# Mutating a minibinder against a clostridial protein-tyrosine-phosphatase

The target was a protein-tyrosine-phosphatase from Clostridia.

Target sequence: MKILFVCTGNTCRSPMAEAIFNKLNNNLDHSAYSAGISVIDEDFTTKNSSIVIMEKIGQDISKRKAVFLTEELLQKYDLILTMTLSHKLYIVQHYTDLSNNVYTLNEYVGIEKDILDPFGGNLSIYIETFKNLEESISLLLKKLEKDNSVTKKS

Starting binder: MSPFAEIMEGRALRVIARFRNGQLSRERARRIVPHLERFIRENARDEGDLYEMEIILDMLKRALGLQ

In silico complex, binder last:
């Protein structure tokens, strides 16, 4: 299953979600990417997001360029997981015929809150965002394995 | 406020903060405004969106010194 994480700028939440998913995932049939609804050209992952991902999972995402969400990306991915309800509703309203597989990450895994934007906060707020994403993505991976009742190799 | 307006307000506030904190150059800030205007024109769903977007764009331009 190909998963697309979506936030506004693709510089904080969704690059962290992408990195966490690809680090924790053990199934070669699953992969994640991320994009932003309103990307600033030549933007990169924020300093604090990069610090947290390096510290927690040992990956350097500091040079990752933000990617603009497009109709082509929505067609290319099997599951679209947004950080907030507003992101989900934007996609549903602007890409109505491509929105049957769009959810917030947290609603998809049964958590009733959004992933809040850490921008403007200190490093500890970004660590909290990481923890929330890690929890939700762990639940996502469990859900994906249940839906795939066949283990290809054990 | 519509989901589009909420997203774009957050975008504008973040651009303003980066500019004020020296994390975004004046030259790059000048290039962002026309990009956002085009994005809004292409994605606004109705007159309510356009009205809210014009307010947000005006706030952004004033904060960047672009009038």
């Amino acid at each position: 299953m190909k998963i697309l994480f979506v936030c506004t700028g693709n510089t904080c939440r969704s690059p962290m979600a992408e990195a966490i998913f690809n680090k924790l995932n053990n199934n070669l049939d699953h992969s994640a990417y991320s994009a932003g609804i309103s990307v600033i050209d030549e933007d990169f992952t924020t300093k604090n997001s990069s610090i947290v991902i390096m510290e927690k999972i040992g990956q350097d995402i500091s040079k990752r360029k933000a990617v603009f969400l497009t109709e082509e990306l929505l067609q290319k991915y099997d599951l679209i997981l947004t950080m907030t309800l507003s992101h989900k509703l934007y996609i549903v309203q602007h890409y109505t015929d491509l929105s049957n597989n769009v959810y917030t990450l947290n609603e998809y895994v049964g958590i009733e809150k959004d992933i809040l934007d850490p921008f403007g906060g200190n490093l500890s707020i970004y660590i909290e965002t990481f923890k929330n994403l890690e929890e939700s993505i762990s639940l996502l991976l469990k859900k994906l394995e249940k839906d795939n009742s066949v283990t290809k190799k054990s | 406020m519509s989901p589009f307006a909420e997203i774009m307000e957050g975008r504008a506030l973040r651009v303003i903060a980066r500019f004020r904190n020296g994390q975004l150059s004046r030259e790059r800030a000048r290039r962002i405004v026309p990009h956002l205007e085009r994005f809004i024109r292409e994605n606004a769903r109705d007159e309510g969106d356009l009205y809210e977007m014009e307010i947000i764009l005006d706030m952004l331009k004033r904060a960047l010194g672009l009038q």

All structures and effects on binding described here came from computation, not experiment.

## The helix 1 arginines and the edge near target H94

The first mutant changed R to A at position 11, in helix 1, and R to E at position 45, in a loop. It ranked worse than the starting design, which served as the template until a better design replaced it. R11 had rested against target T8 and I40 and hydrogen-bonded to the backbone of target S38, while R45 had engaged target Q93 and H94. The mutant could not be placed reliably on the target, so its contacts were unknown.

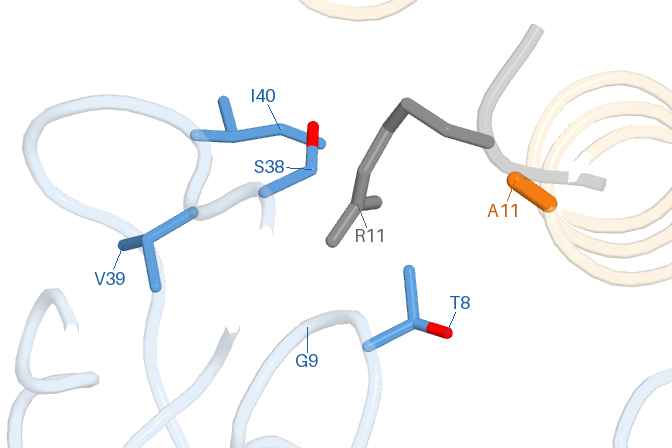
R to A at position 11 near target T8, S38 and I40, with the old side chain gray, the new one orange and target residues blue. Only one of the repeated predictions is pictured each time, with dashes for its possible hydrogen bonds; the text goes by what most predictions agree on, which may be fewer bonds.

Pairing R to A at position 11 with R to E at position 14 left the ranking about the same. A11 only grazed target T8. E14, a turn further along helix 1, kept the contact with target F119 and added a hydrogen bond to target T11. Either R11 was dispensable or E14 made up for its loss. The template was retained.

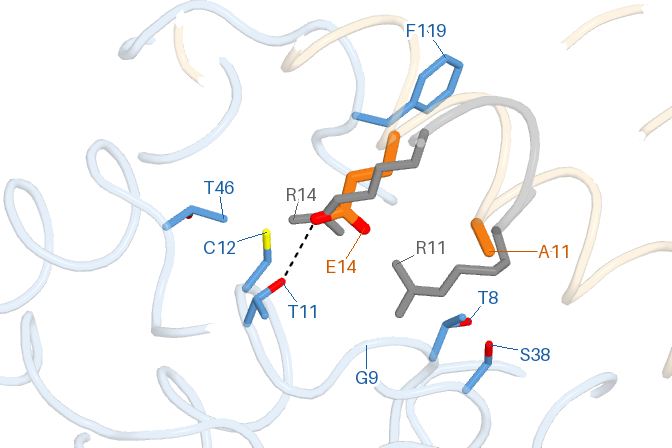
R to E at position 14 and R to A at position 11, with target T8, T11, S38 and F119.

R to V at position 18, in helix 1, with R to K at position 45 gave a far poorer predicted binder. R18 had formed a salt bridge with target D43 and lain against target F119. No dependable pose emerged. Valine cannot form that bridge, a plausible cost, although the loop mutation may also have contributed.

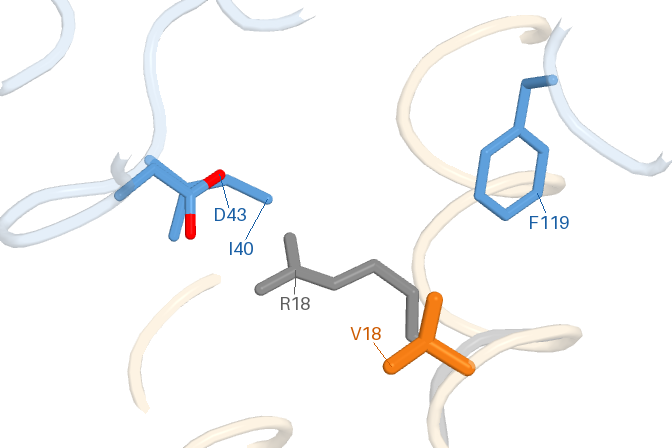
R to V at position 18, overlaid on the template's pose beside target I40, D43 and F119.

A mutant with F to I at position 4, in helix 1, and N to M at position 43, in helix 2, ranked worse. Both original residues had met target Y90 and H94, F4 through packing and N43 through hydrogen bonds. Removing an aromatic ring and a polar amide together may have loosened this edge, but the mutant's placement was too uncertain to tell.

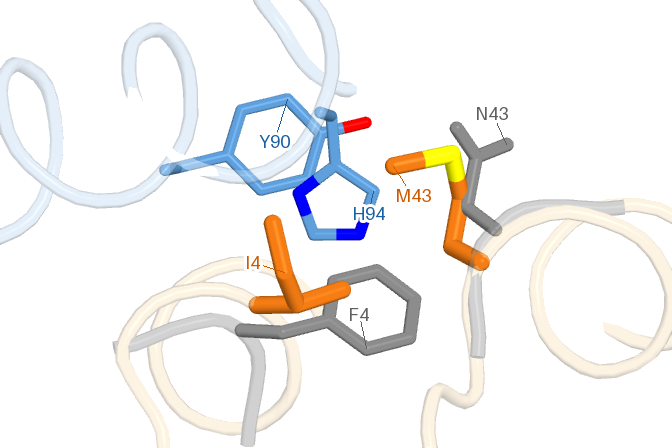
N to M at position 43 and F to I at position 4, overlaid on the template's pose beside target Y90 and H94.

## The face opposite target T8 and F119

Three mutations came together next: G to E at position 10, A to I at position 17 and H to K at position 35. The mutant ranked better and became the template. In helix 1, G10 had made no lasting contact, whereas E10 hydrogen-bonded to target T8 and formed a salt bridge with target R13, despite lying against the like-charged target D117. I17 met target F119 as alanine had. In helix 2, K35 replaced faint contacts at target V39 and F68 with a salt bridge to target D41. The new charge pairs may have outweighed the loss of the bridge from R28 to target D43, but no single mutation could be credited.

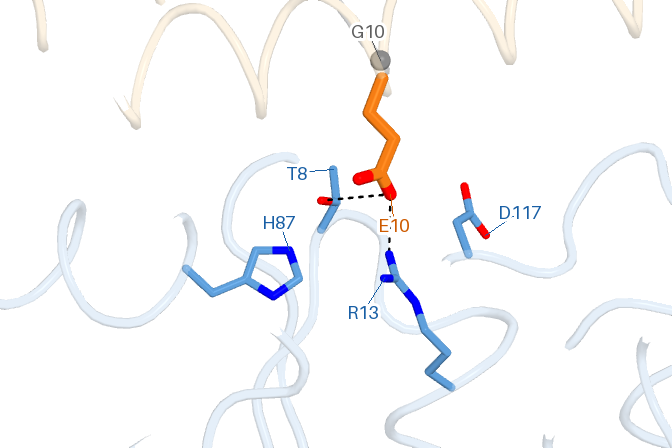
G to E at position 10, with target T8, R13, H87 and D117.

Changing I to L at position 7 and I to M at position 17 produced a much poorer predicted binder. I7, in helix 1, had sat among target T8, I37, H87 and Y90, and leucine exchanged T8 for S86 in that group. M17 reached target G120 as well as F119. These modest shifts did not explain so large a drop, though the site around position 7 may prefer isoleucine's shape.

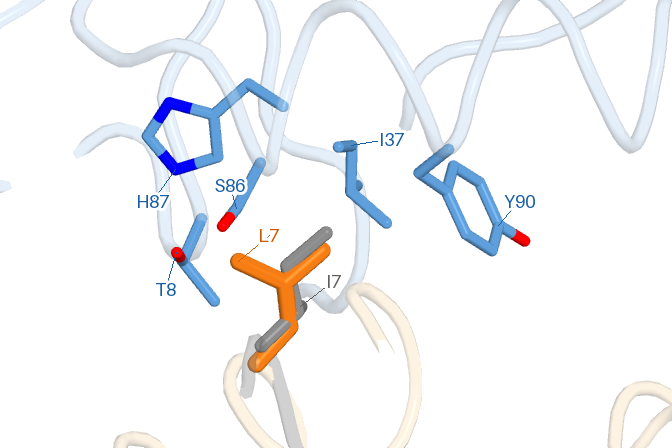
I to L at position 7, with target T8, I37, S86, H87 and Y90.

With R to Q at position 18 and I to M at position 32, the design ranked worse. Q18 still touched target F119 but lacked the salt bridge to target D43, while M32, in helix 2, met target I40 as isoleucine had. The missing charge was the likelier cause.

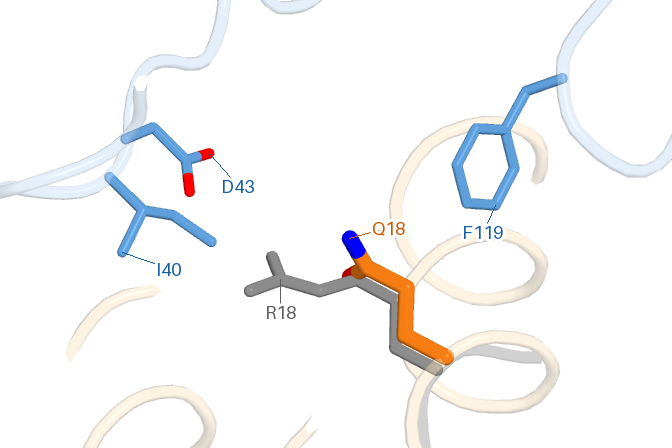
R to Q at position 18, with target I40, D43 and F119.

R to E at position 14, this time alone, gave a better predicted binder and was carried forward. In the template, R14 had a hydrogen bond to target T11 and a salt bridge to target D117, but lay near the positive target R13. E14 stayed against target F119, lost both bonds and sat near the negative target D43 and D117. Relief of repulsion from target R13 may have helped, but the contacts offered no clear explanation.

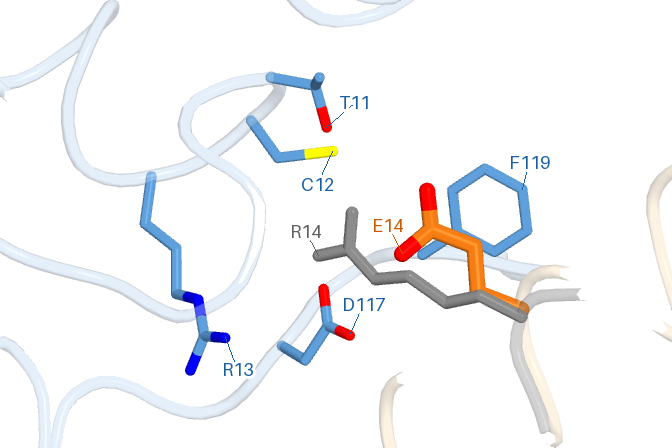
R to E at position 14, with target T11, R13, D117 and F119.

The combination of M to N at position 8, in helix 1, and R to L at position 45 ranked far worse. M8 had leaned on target S38, and R45 on target Q93 and H94. The mutant had no trustworthy pose, and the effects of disturbing these two patches could not be separated.

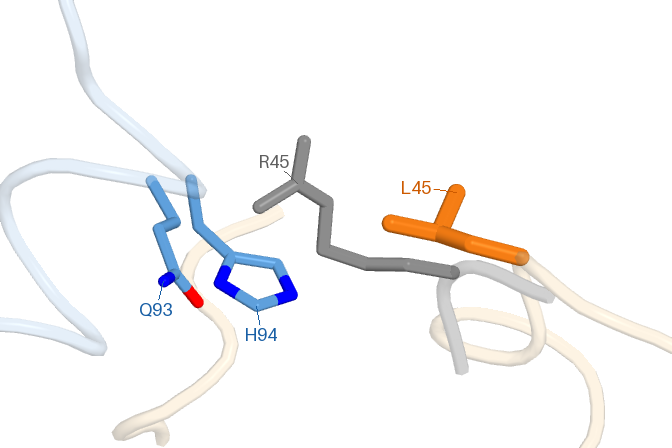
R to L at position 45, overlaid on the template's pose beside target Q93 and H94.

R to A at position 11 returned alongside E to F at position 14. This mutant ranked better, and both mutations entered the template. A11 gave up arginine's hold on target S38 and I40, but F14 spread across target T11, I40, T46 and F119. An uncharged ring plausibly suited this surface by adding packing without repelling target D43 and D117, although its effect was not isolated.

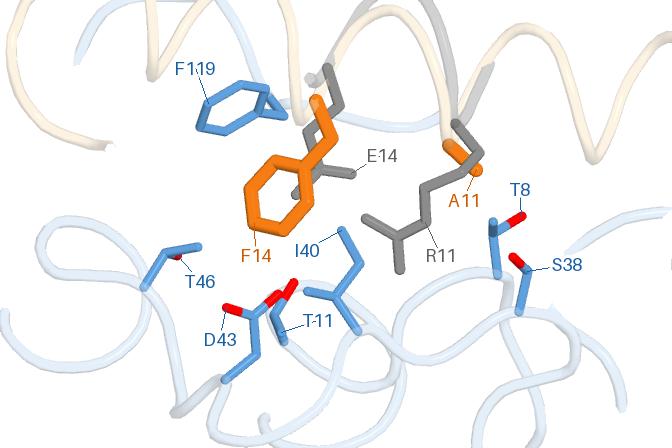
E to F at position 14 and R to A at position 11, with target T11, S38, I40, T46 and F119.

## The surface around target I37 and Y90

A mutant carrying I to V at position 7 and R to Q at position 28 was a poorer predicted binder. The smaller V7 gained target S86 but no longer reached target Y90. From helix 2, R28 had bonded to the backbone of target D41 and E42 and paired with target D43, whereas the shorter, neutral Q28 found no stable partner. Either loss could have accounted for the decline.

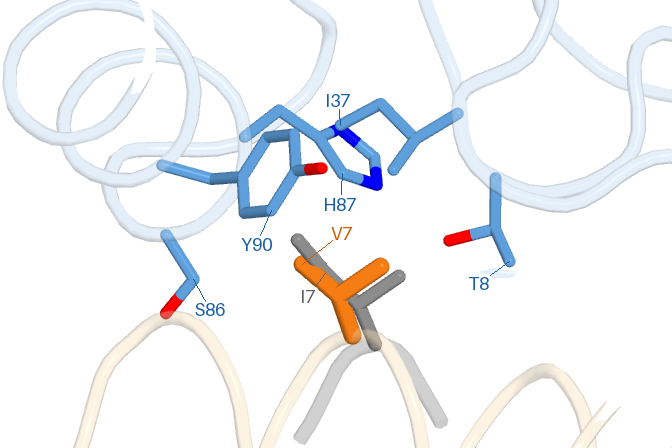
I to V at position 7, with target T8, I37, S86, H87 and Y90.

On its own, F to E at position 39, in helix 2, ranked worse. The ring had packed against target I37 and F68, while glutamate made a hydrogen bond to target S38 instead. That bond apparently did not repay the cost of putting a charge in place of nonpolar packing.

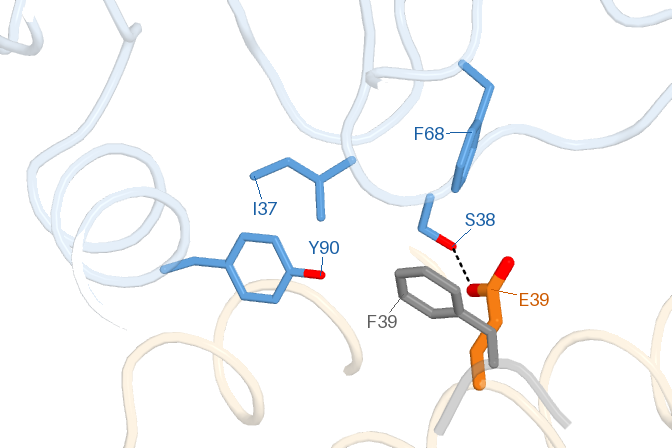
F to E at position 39, with target I37, S38, F68 and Y90.

The next mutant combined M to A at position 8, E to Q at position 10 and R to Y at position 45, and it ranked far worse. A8 lost touch with target S38, as did Y45 with target Q93 and H94. Q10 hydrogen-bonded to target T8 and R13, but a neutral amide could not preserve the salt bridge. Any of these losses may have contributed.

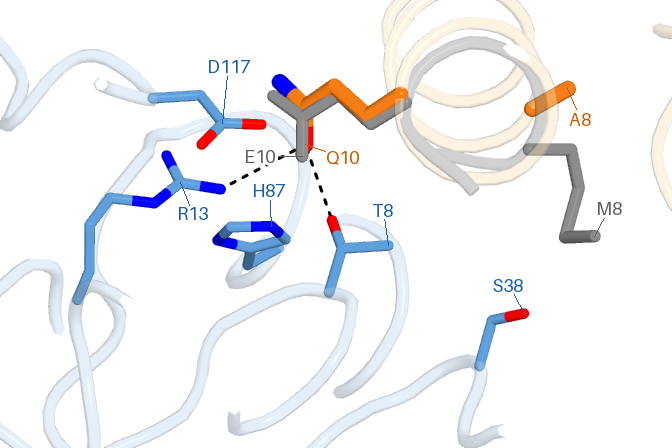
E to Q at position 10 and M to A at position 8, with target T8, R13, S38 and D117.

F to I at position 4, now alone, yielded a poorer predicted binder. Both side chains touched target Y90, but elsewhere M8, R28 and F39 lost their packing against target S38, E42 and F68, respectively. Isoleucine, which branches close to the backbone, may have altered how the binder sat.

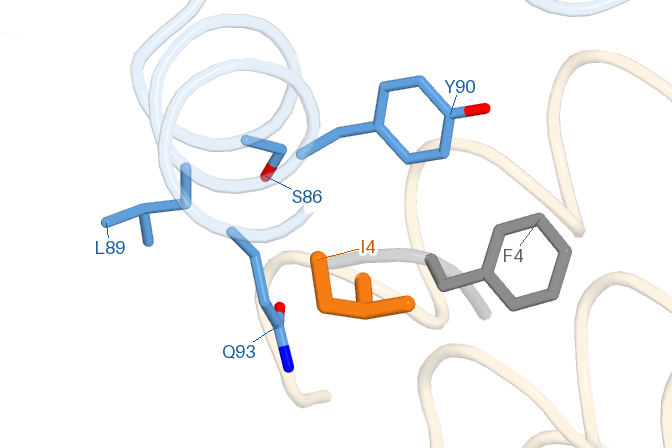
F to I at position 4, with target S86, L89, Y90 and Q93.

F to M at position 4 together with L to K at position 13 ranked better, making this mutant the template. The flexible M4 reached target L89 as well as Y90. In helix 1, L13 had only brushed target F119, whereas K13 donated a hydrogen bond to its backbone. F39 and N43 also settled against target Y90. Either mutation, or both, could have supplied the gain.

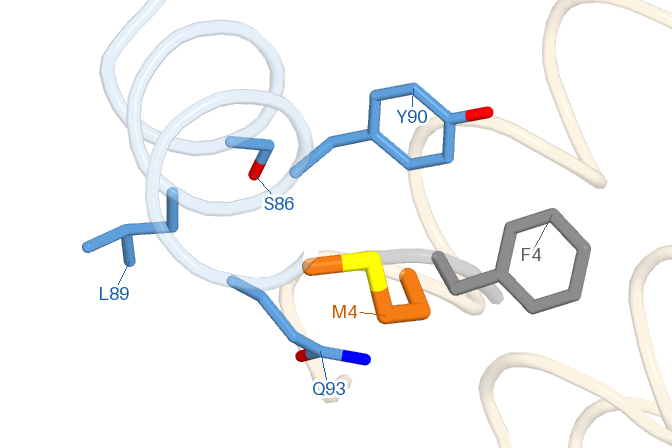
F to M at position 4, with target S86, L89, Y90 and Q93.

## Helix 1 between target S86 and D43

Mutating F to E at position 14 and R to L at position 26 gave a comparable predicted binder, and the template stood. E14 kept target F119, lost target T46 and hydrogen-bonded to target T11, while position 26, in helix 2, had no steady contact in either form. The polar bond may have offset the lost packing, suggesting that a ring at position 14 was not essential.

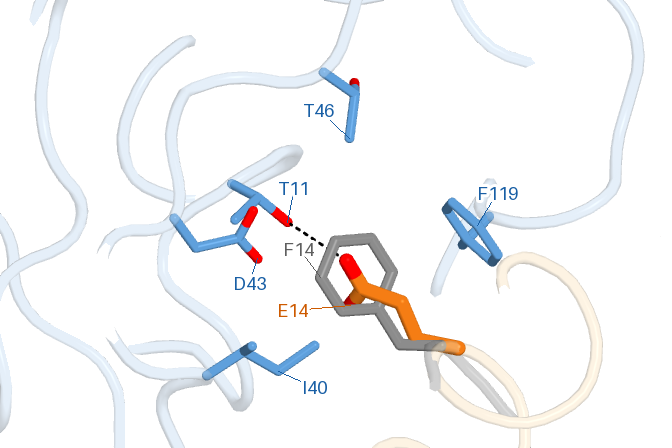
F to E at position 14, with target T11, D43, T46 and F119.

E to R at position 6, in helix 1, ranked about level with the template and was not adopted. A hydrogen bond to target S86 gave way to a glancing contact, which suggested that this bond contributed little.

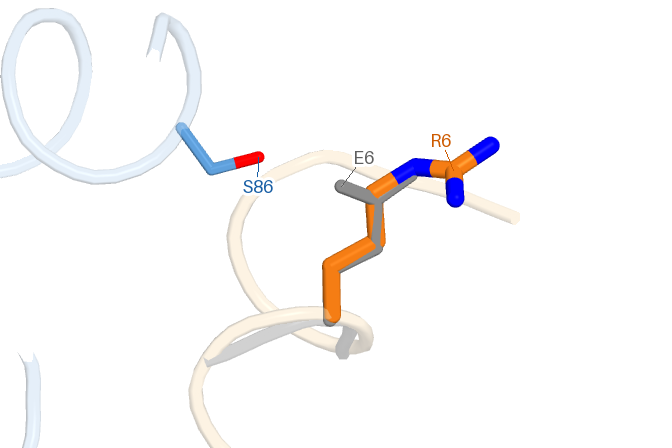
E to R at position 6, with target S86.

A mutant with M to F at position 4, R to K at position 18 and L to I at position 64 was a far poorer predicted binder. F4 lost target L89, and position 64, in helix 3, remained out of steady contact. K18 kept both the bridge to target D43 and the packing against target F119, yet R28 lost its bonds to target E42 and D43, and K35 its bond to target V39. Lysine may have supported this polar network less well, though the reversal at position 4 could also have mattered.

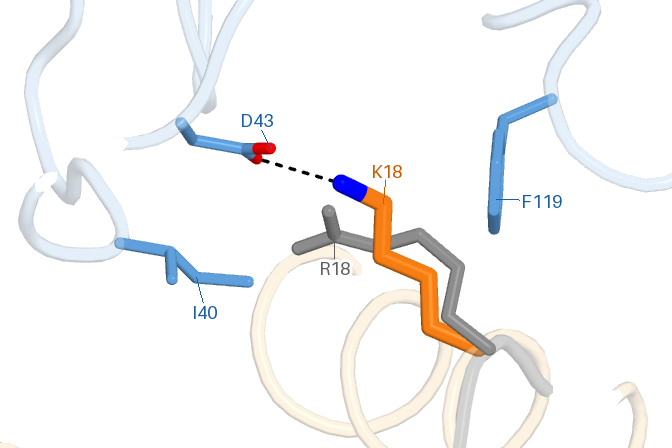
R to K at position 18, with target I40, D43 and F119.

When I to V at position 7 accompanied R to K at position 18, the mutant ranked far worse. V7 lost target H87 and Y90. K18 again kept arginine's partners while R28 lost its bonds to target E42 and D43. Both an underfilled site at position 7 and a weakened polar network were plausible causes.

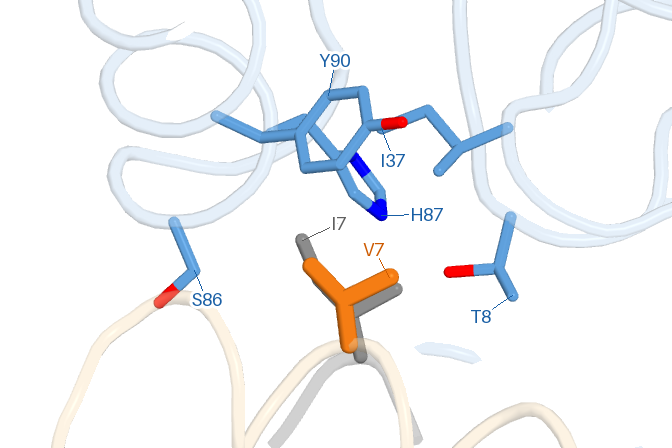
I to V at position 7, with target I37, S86, H87 and Y90.

## The interface as a whole

The best design was the template carrying M4, E10, A11, K13, F14, I17 and K35. It was a far better predicted binder than the starting design, and its interface was modelled with confidence.

Final binder: MSPMAEIMEEAAKFVIIRFRNGQLSRERARRIVPKLERFIRENARDEGDLYEMEIILDMLKRALGLQ

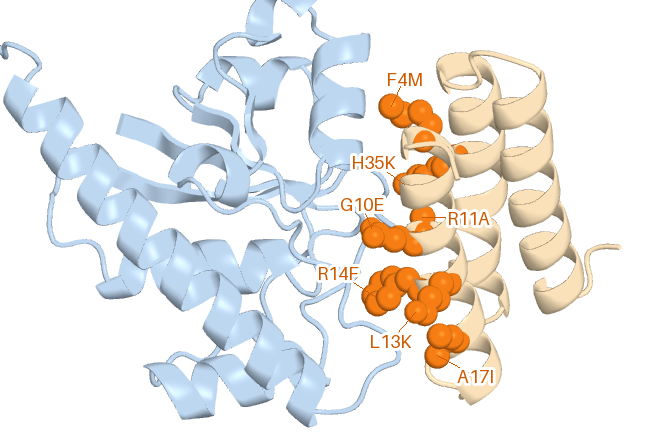
The final complex, with the target pale blue, the binder pale orange and side chains that differ from the start as orange spheres.

The predictions favored nonpolar side chains against target I37, L89 and Y90: isoleucine at position 7, methionine at 4 and phenylalanine at 39. Further along helix 1, they favored glutamate at 10 to pair with target R13, and K13, F14, I17 and R18 gathered around target F119. Arginines at 18 and 28 suited the acidic target loop from D41 to D43, with K35 bonding to the backbone nearby, while N43 and R45 held the edge at target Q93 and H94. Position 6 tolerated a charge reversal, position 11 could be alanine when position 14 also changed, and position 14 accepted phenylalanine or glutamate.

The clearest substitutions to avoid, each tested alone, were isoleucine at 4 and glutamate at 39. Every mutant that replaced I7, M8, R18, R28 or R45 also ranked worse, even with swaps as mild as leucine for isoleucine or lysine for arginine. Those mutations always came with others, so the case for keeping each of these residues remained an inference.